Target, a ParB/Sulfiredoxin domain-containing protein from Archaea: MPLDKGMEIVLIEMEKLLPHEEIKQKNLTKLIDLVKKRGGLYDPILVDRETKTLLDGHHRYNTALHLGLKFIPGIEVDYLEDESIQVESWPGKEKMKITKQSVLSMAKSGNLFPPKTSKHSISTEYPKQFFSLEELS

Starting minibinder: MSPEEREAELRERARKMRHRRMLLLVKRYGGQPNAVKRFFEWQRMVRAMSVEELAALLAKLEAIERAQ

Folding the sequences together gives this model.
């Protein structure tokens, strides 16, 4: 079966990514240690193709940044048009009125939502592949 | 160049400089005992800096490294 365009894992330059949300500091040390021990990353991040907005994977992004990696594995999607991806506010953040457009706007602004603000629901299962720290440097 | 194009160029330049600053910080200090906590402090610091502040800081740090 031919590959669908939106299902290919690519190595994305860390410099080009636009995060949209802070993470809590909790467990970042543990994830850094796990990635070092394992020698790489397995689960790809999810990224808007046009803007390079980080949609899912902020803990992995921050781990990669802390390790000084040049690349991170990701899947690029056409976020605004992709009906398999939905976003809403987390419980307790309903007044934030999160939409796909507000996620893109926050990323473009250079600011970040507080932790646990946007909640993405993804109905598609994406492939996973191991990439070593050497491949990502 | 239009004001909008200049603003976009400055924003992109600032983004690249912030990323470079973070790489220099994690290279030098990332192995220290409190590095993860300081990493978040560094992120907040570089996001608050103007393009001009970032450029000046990077030039100073490069000069210090060259002298070593």
């Amino acid at each position: 079966m031919p590959l669908d365009k939106g299902m290919e894992i690519v190595l994305i330059e860390m410099e080009k990514l636009l995060p949209h949300e802070e993470i809590k500091q909790k467990n970042l040390t543990k994830l850094i240690d796990l990635v070092k021990k394992r020698g790489g990353l397995y689960d790809p991040i999810l990224v808007d193709r046009e803007t390079k907005t980080l949609l899912d994977g902020h803990h992995r992004y921050n781990t990669a940044l802390h390790l000084g990696l040049k690349f991170i594995p990701g899947i690029e999607v056409d976020y605004l048009e992709d009906e398999s991806i939905q976003v809403e506010s987390w419980p307790g953040k309903e007044k934030m009125k999160i939409t796909k457009q507000s996620v893109l706007s926050m990323a473009k602004s250079g600011n970040l939502f507080p932790p646990k603000t946007s909640k993405h629901s993804i109905s598609t299962e994406y492939p996973k592949q191991f990439f070593s720290l050497e491949e990502l440097s | 160049m239009s004001p909008e194009e200049r603003e976009a160029e400055l924003r992109e330049r600032a983004r690249k400089m912030r990323h470079r600053r973070m790489l220099l910080l994690v290279k030098r200090y990332g192995g220290q005992p409190n590095a993860v906590k300081r990493f978040f402090e560094w992120q907040r610091m570089v996001r608050a800096m103007s393009v001009e502040e970032l450029a000046a800081l990077l030039a100073k740090l490069e000069a210090i490294e060259r002298a070593q």

None of these binders was made or tested; all structures and binding outcomes are computed predictions.

## Design 1

Q: Is the binder worse than the running best, the starting design, after R to Q at position 11, H to V at 19 and L to A at 23?

A: Yes, it is predicted to bind far worse. All three sit in the binder's first helix, where R11 grazes target K108, H19 rests against target M14 and E15, and L23 covers target G68. The variant has no reliable placement, and this design cannot separate the mutations' effects.

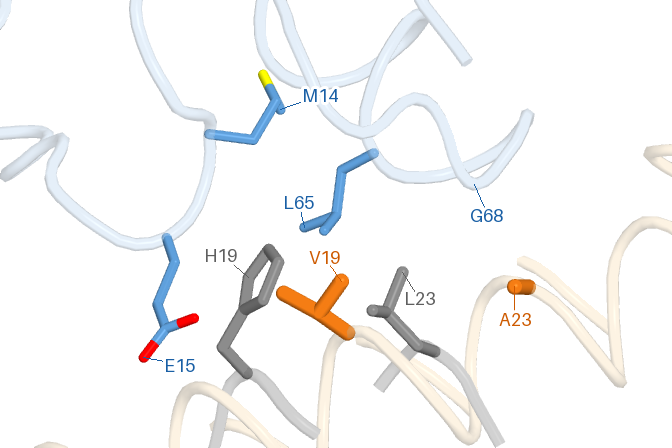
H to V at 19 and L to A at 23 on the earlier pose, with old side chains gray, new ones orange and target M14, E15, L65 and G68 blue. In every panel, a dashed line is a polar contact in that particular model; the discussion ignores those that don't recur across predictions.

## Design 2

Q: Is binding impaired by K to Q at position 16, L to A at 23 and F to Y at 40?

A: Yes, predicted binding is severely impaired. Binder K16 lies against target E15, L23 against target G68, and F40, in the second helix, against target I23, Q25 and L28. The mutations remove a charge, shorten a hydrophobic side chain and add a hydroxyl, together leaving no convincing bound arrangement.

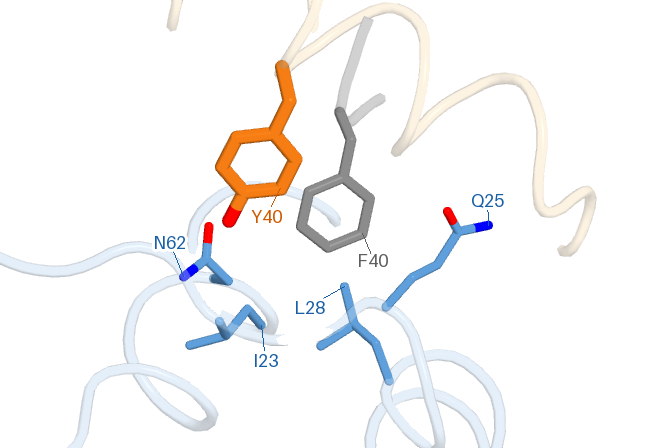
F to Y at 40, overlaid on the earlier pose beside target I23, Q25, L28 and N62.

## Design 3

Q: How does L to A at position 23 alone stack up against the running best?

A: Far behind it in predicted binding, with no trustworthy fit. Target G68 has no side chain, so the binder probably must supply the bulk to fill this spot, and alanine's methyl group falls short of leucine's reach. This mutation could by itself account for the two previous results.

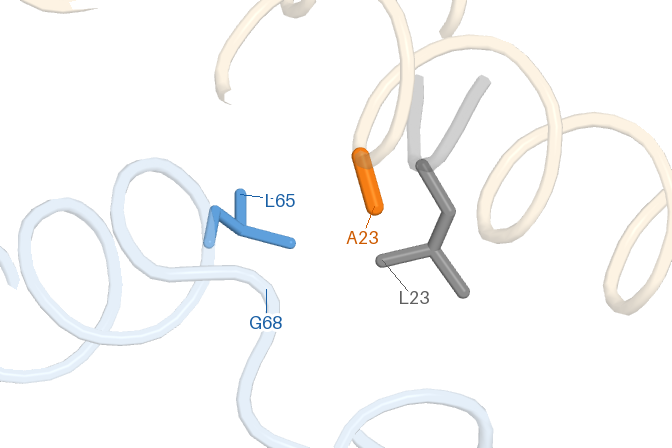
L to A at 23, with target L65 and G68.

## Design 4

Q: What's the verdict on R to E at position 15?

A: Unfavourable, with much weaker binding expected. From the first helix, binder R15 hydrogen-bonds to the backbone of target E15 and leans on target K16 and L18. Glutamate is shorter, cannot donate that bond and brings a negative charge near an acidic target residue. Any of these may explain why no clear pose emerges.

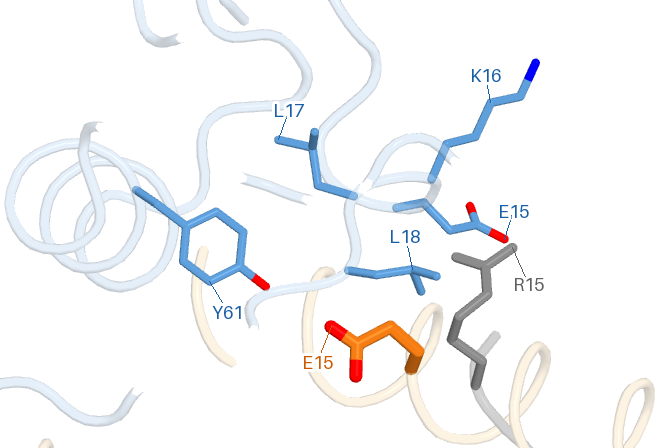
R to E at 15, overlaid on the earlier pose near target E15, K16, L18 and Y61.

## Design 5

Q: Would you keep or drop the variant with K to N at position 16, L to H at 23 and K to L at 37?

A: Drop it; modelled binding suffers badly. The binder gives up the lysine beside target E15, puts a polar ring where leucine meets target G68, and replaces the second-helix lysine that touches target Q25. Its placement becomes uncertain. Position 23 is already a sensitive spot, but no mutation is isolated here.

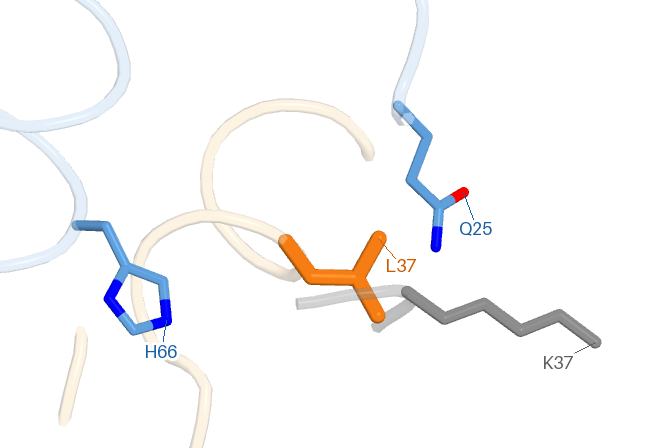
K to L at 37, overlaid on the earlier pose with target Q25 and H66.

## Design 6

Q: Is this a worse binder after H to Y at position 19, F to S at 39 and F to T at 40?

A: Yes, far worse by prediction. In the running best, binder F39 nestles among target L28, N62, L65 and H66, while F40 meets target I23, Q25 and L28. Small polar replacements probably sacrifice much of that packing, and tyrosine adds bulk beside target M14 and E15. No dependable pose shows which matters most.

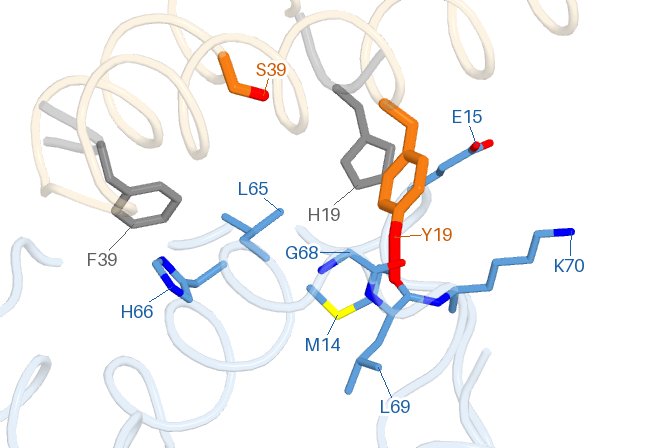
H to Y at 19 and F to S at 39, with target residues including M14, E15, L65 and H66.

## Design 7

Q: Does F to M at position 40 impair binding?

A: Yes, computed binding falls sharply, and the binder has no settled position. Methionine is still hydrophobic, but it trades a flat, rigid ring for a flexible chain. The contact with target I23, Q25 and L28 therefore seems to depend on shape as well as greasiness.

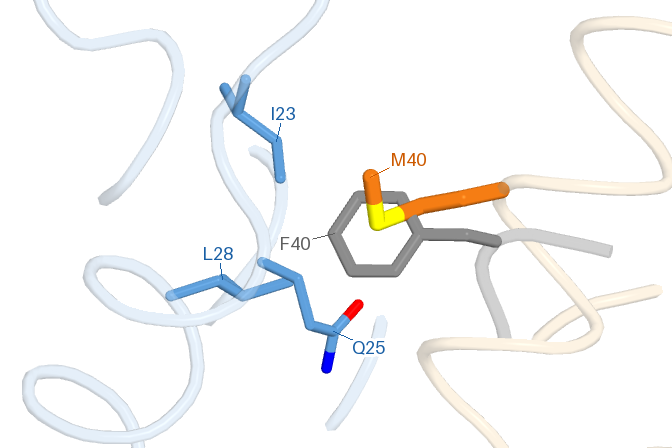
F to M at 40, with target I23, Q25 and L28.

## Design 8

Q: How does the variant with K to G at position 16, L to P at 23 and A to E at 35 compare with the running best?

A: It is predicted to fall far behind. The binder side chains facing target E15 and G68 give way to glycine and proline, both of which tend to destabilize helices. In the second helix, A35, which only brushes target H66, becomes larger and charged. A weakened first helix is plausible, though no credible complex confirms it.

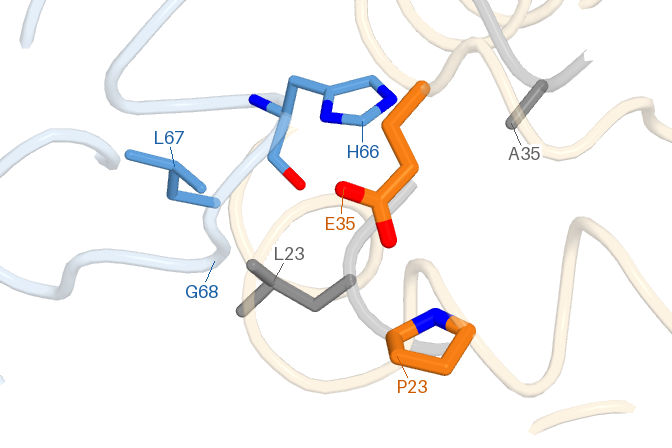
A to E at 35 and L to P at 23, overlaid on the earlier pose near target H66, L67 and G68.

## Design 9

Q: What's the verdict on R to Q at position 11, A to T at 35 and V to H at 36?

A: Unfavourable: predicted binding is much weaker. Binder R11 and A35 make only glancing contact with target K108 and H66, respectively, while V36 sits against target L28. Histidine may fit that hydrophobic contact poorly, and threonine favours helices less than alanine does. With the new contacts uncertain, the cause stays open.

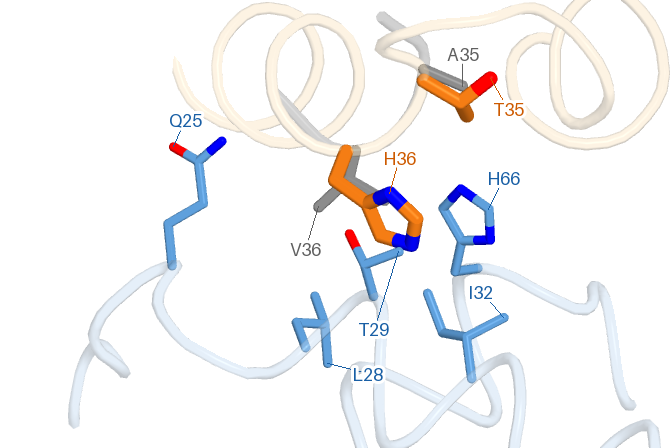
V to H at 36 and A to T at 35, overlaid on the earlier pose near target Q25, L28, I32 and H66.

## Design 10

Q: Would you keep or drop F to Y at position 40 on its own?

A: Drop it; binding is expected to suffer greatly. Tyrosine adds only a hydroxyl to the ring that lies against target I23, Q25 and L28, yet the binder can no longer be placed with confidence. In this arrangement, the hydroxyl may lack room or a hydrogen-bond partner.

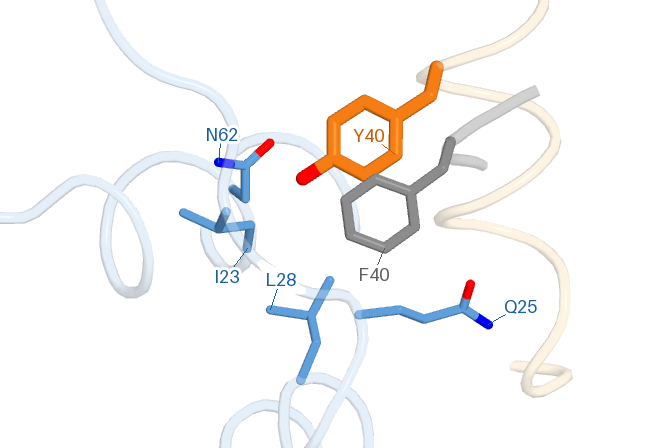
F to Y at 40, superimposed on the earlier pose with target I23, Q25, L28 and N62.

## Design 11

Q: Is the binder worse than the running best after K to Q at position 16 alone?

A: Yes, its modelled binding is far worse, with no well-defined pose. Binder K16 holds a positive charge beside the negative target E15. Glutamine is polar but neutral and shorter, so lost electrostatic attraction is a likely explanation.

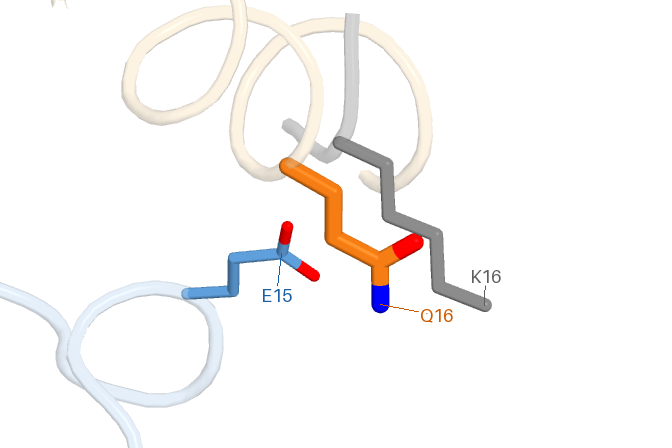
K to Q at 16, with target E15.

## Design 12

Q: Is binding impaired by H to E at position 19, G to A at 30 and F to G at 39?

A: Yes, heavily in the prediction, so the starting design remains the running best. Glutamate at 19 may repel target E15, which histidine rests against. Glycine at 39 removes the ring that meets target L28, N62, L65 and H66, and alanine enlarges a loop residue that skims target H66. No reliable fit remains to tell these effects apart.

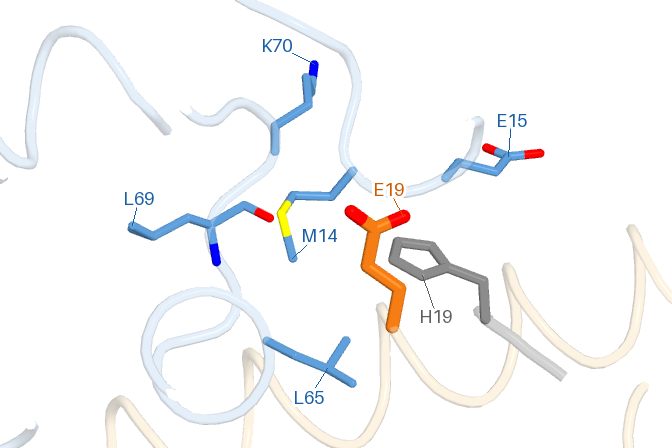
H to E at 19, overlaid on the earlier pose near target M14, E15, L65 and K70.

## Design 13

Q: How does the variant with E to D at position 12, G to P at 31 and F to Y at 40 stack up against the running best?

A: Ahead of it in predicted binding, so all three mutations carry forward. Binder position 12 has no lasting target contact before or after. In the loop, P31 now rests on target H66, where glycine makes no steady contact. Y40 exchanges phenylalanine's partners for target N62, L65 and L112, and hydrogen-bonds to N62.

The binder also shifts. Its H19 gains a hydrogen bond to the backbone of target M14, V26 moves from target H66 to L67 and G68, and F39 leaves target L28 and N62. Since tyrosine alone fares badly in design 10, its effect appears to depend on context. Proline may stiffen the loop in favour of a pose that gives the hydroxyl a partner, but no single mutation can take the credit.

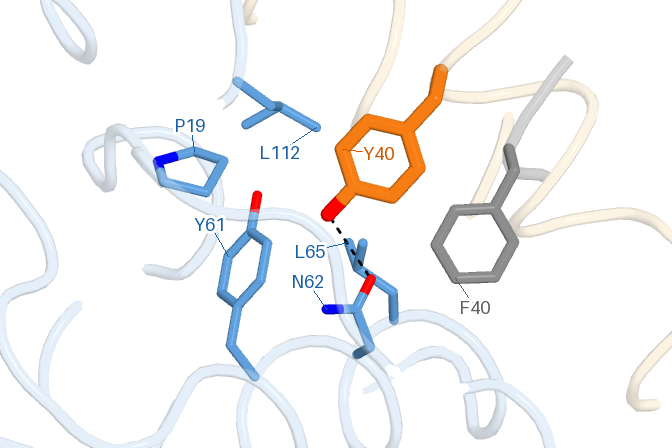
F to Y at 40, with the old binder laid onto the new pose near target P19, Y61, N62, L65 and L112.

## Design 14

Q: What's the verdict on L to I at position 23?

A: Favourable: predicted binding improves, and this becomes the running best. Where leucine touches target G68, isoleucine lies against target L69 and K70. Binder H19, a helical turn away, also gains a hydrogen bond to target Y61. Isoleucine retains the hydrophobic bulk that alanine lacks but branches nearer the backbone, which may suit the shifted pose better.

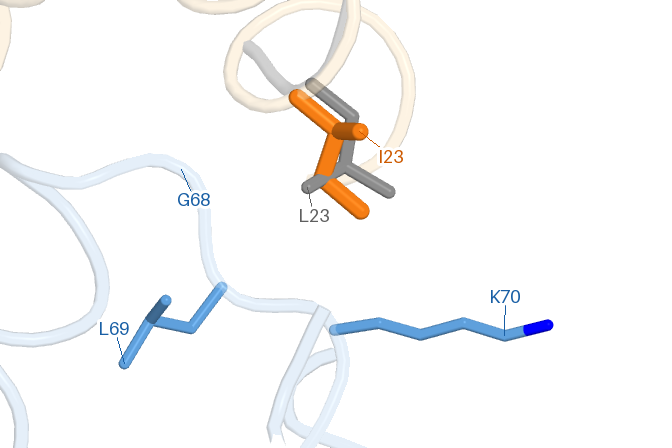
L to I at 23, with target G68, L69 and K70.

## Design 15

Q: Would you keep or drop K to Q at position 16 in this running best?

A: Drop it; computed binding suffers greatly. Glutamine hardly reaches target E15, the binder moves, and its R15 loses the hydrogen bond to that residue's backbone. Together with design 11, this suggests that lysine's charge and length help anchor the first helix in both poses.

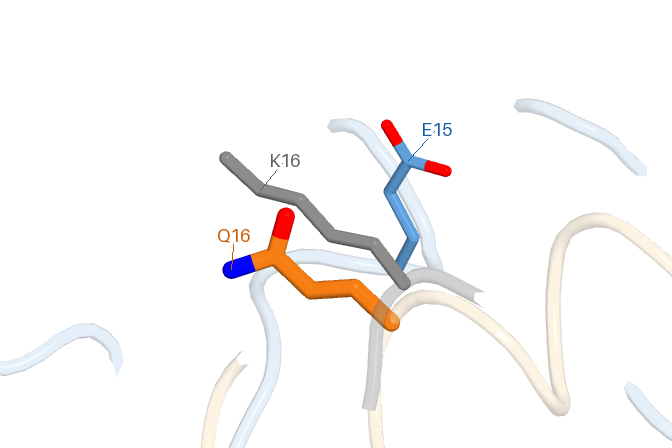
K to Q at 16, shown beside target E15.

## Design 16

Q: Is the binder worse than the running best after H to V at position 19?

A: Yes, it is expected to bind far worse, so histidine stays. Binder H19 lies against target M14 and E15 and hydrogen-bonds to target Y61 and the M14 backbone. Valine's side chain can form neither bond and touches target L65 instead. As the pose changes, binder I23 parts from target K70, and binder V36 and Y40 from target L65, suggesting that histidine helps align both helices.

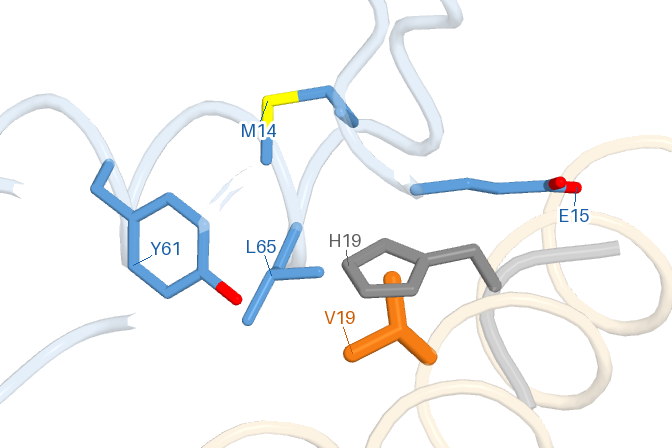
H to V at 19, with target M14, E15, Y61 and L65.

## What this target wants

The overall best is design 14, predicted to bind far better than the start. It carries E to D at position 12, L to I at 23, G to P at 31 and F to Y at 40.

Final sequence: MSPEEREAELRDRARKMRHRRMILLVKRYGPQPNAVKRFYEWQRMVRAMSVEELAALLAKLEAIERAQ

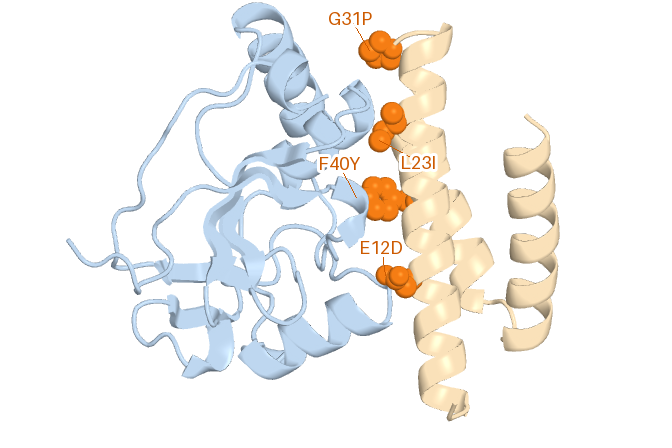
The whole final complex, with the target pale blue, the binder pale orange and the side chains that differ from the start as orange spheres.

In the binder's first helix, the predictions favour long, positive side chains around target E15: arginine at 15 to bond to its backbone, and lysine at 16 alongside. They favour histidine at 19, linking target M14 and Y61, and a bulky, branched hydrophobic residue at 23, with isoleucine against target L69 and K70.

The loop and second helix gather around target L65 and H66 through binder P31, V36, F39 and Y40, with the tyrosine also bonding to target N62. That tyrosine is favoured only in the company of D12 and P31. Binder Q43 and R47 bond to the backbones of target G110 and S109, while M22 and V26 add hydrophobic packing, though no design varies these positions.

The predictions disfavour glutamate at binder position 15, glutamine at 16, valine at 19, alanine at 23, and methionine or tyrosine at 40 as a lone change to the start. Even conservative mutations can matter greatly here, so each is best judged within the pose that the rest of the binder sets.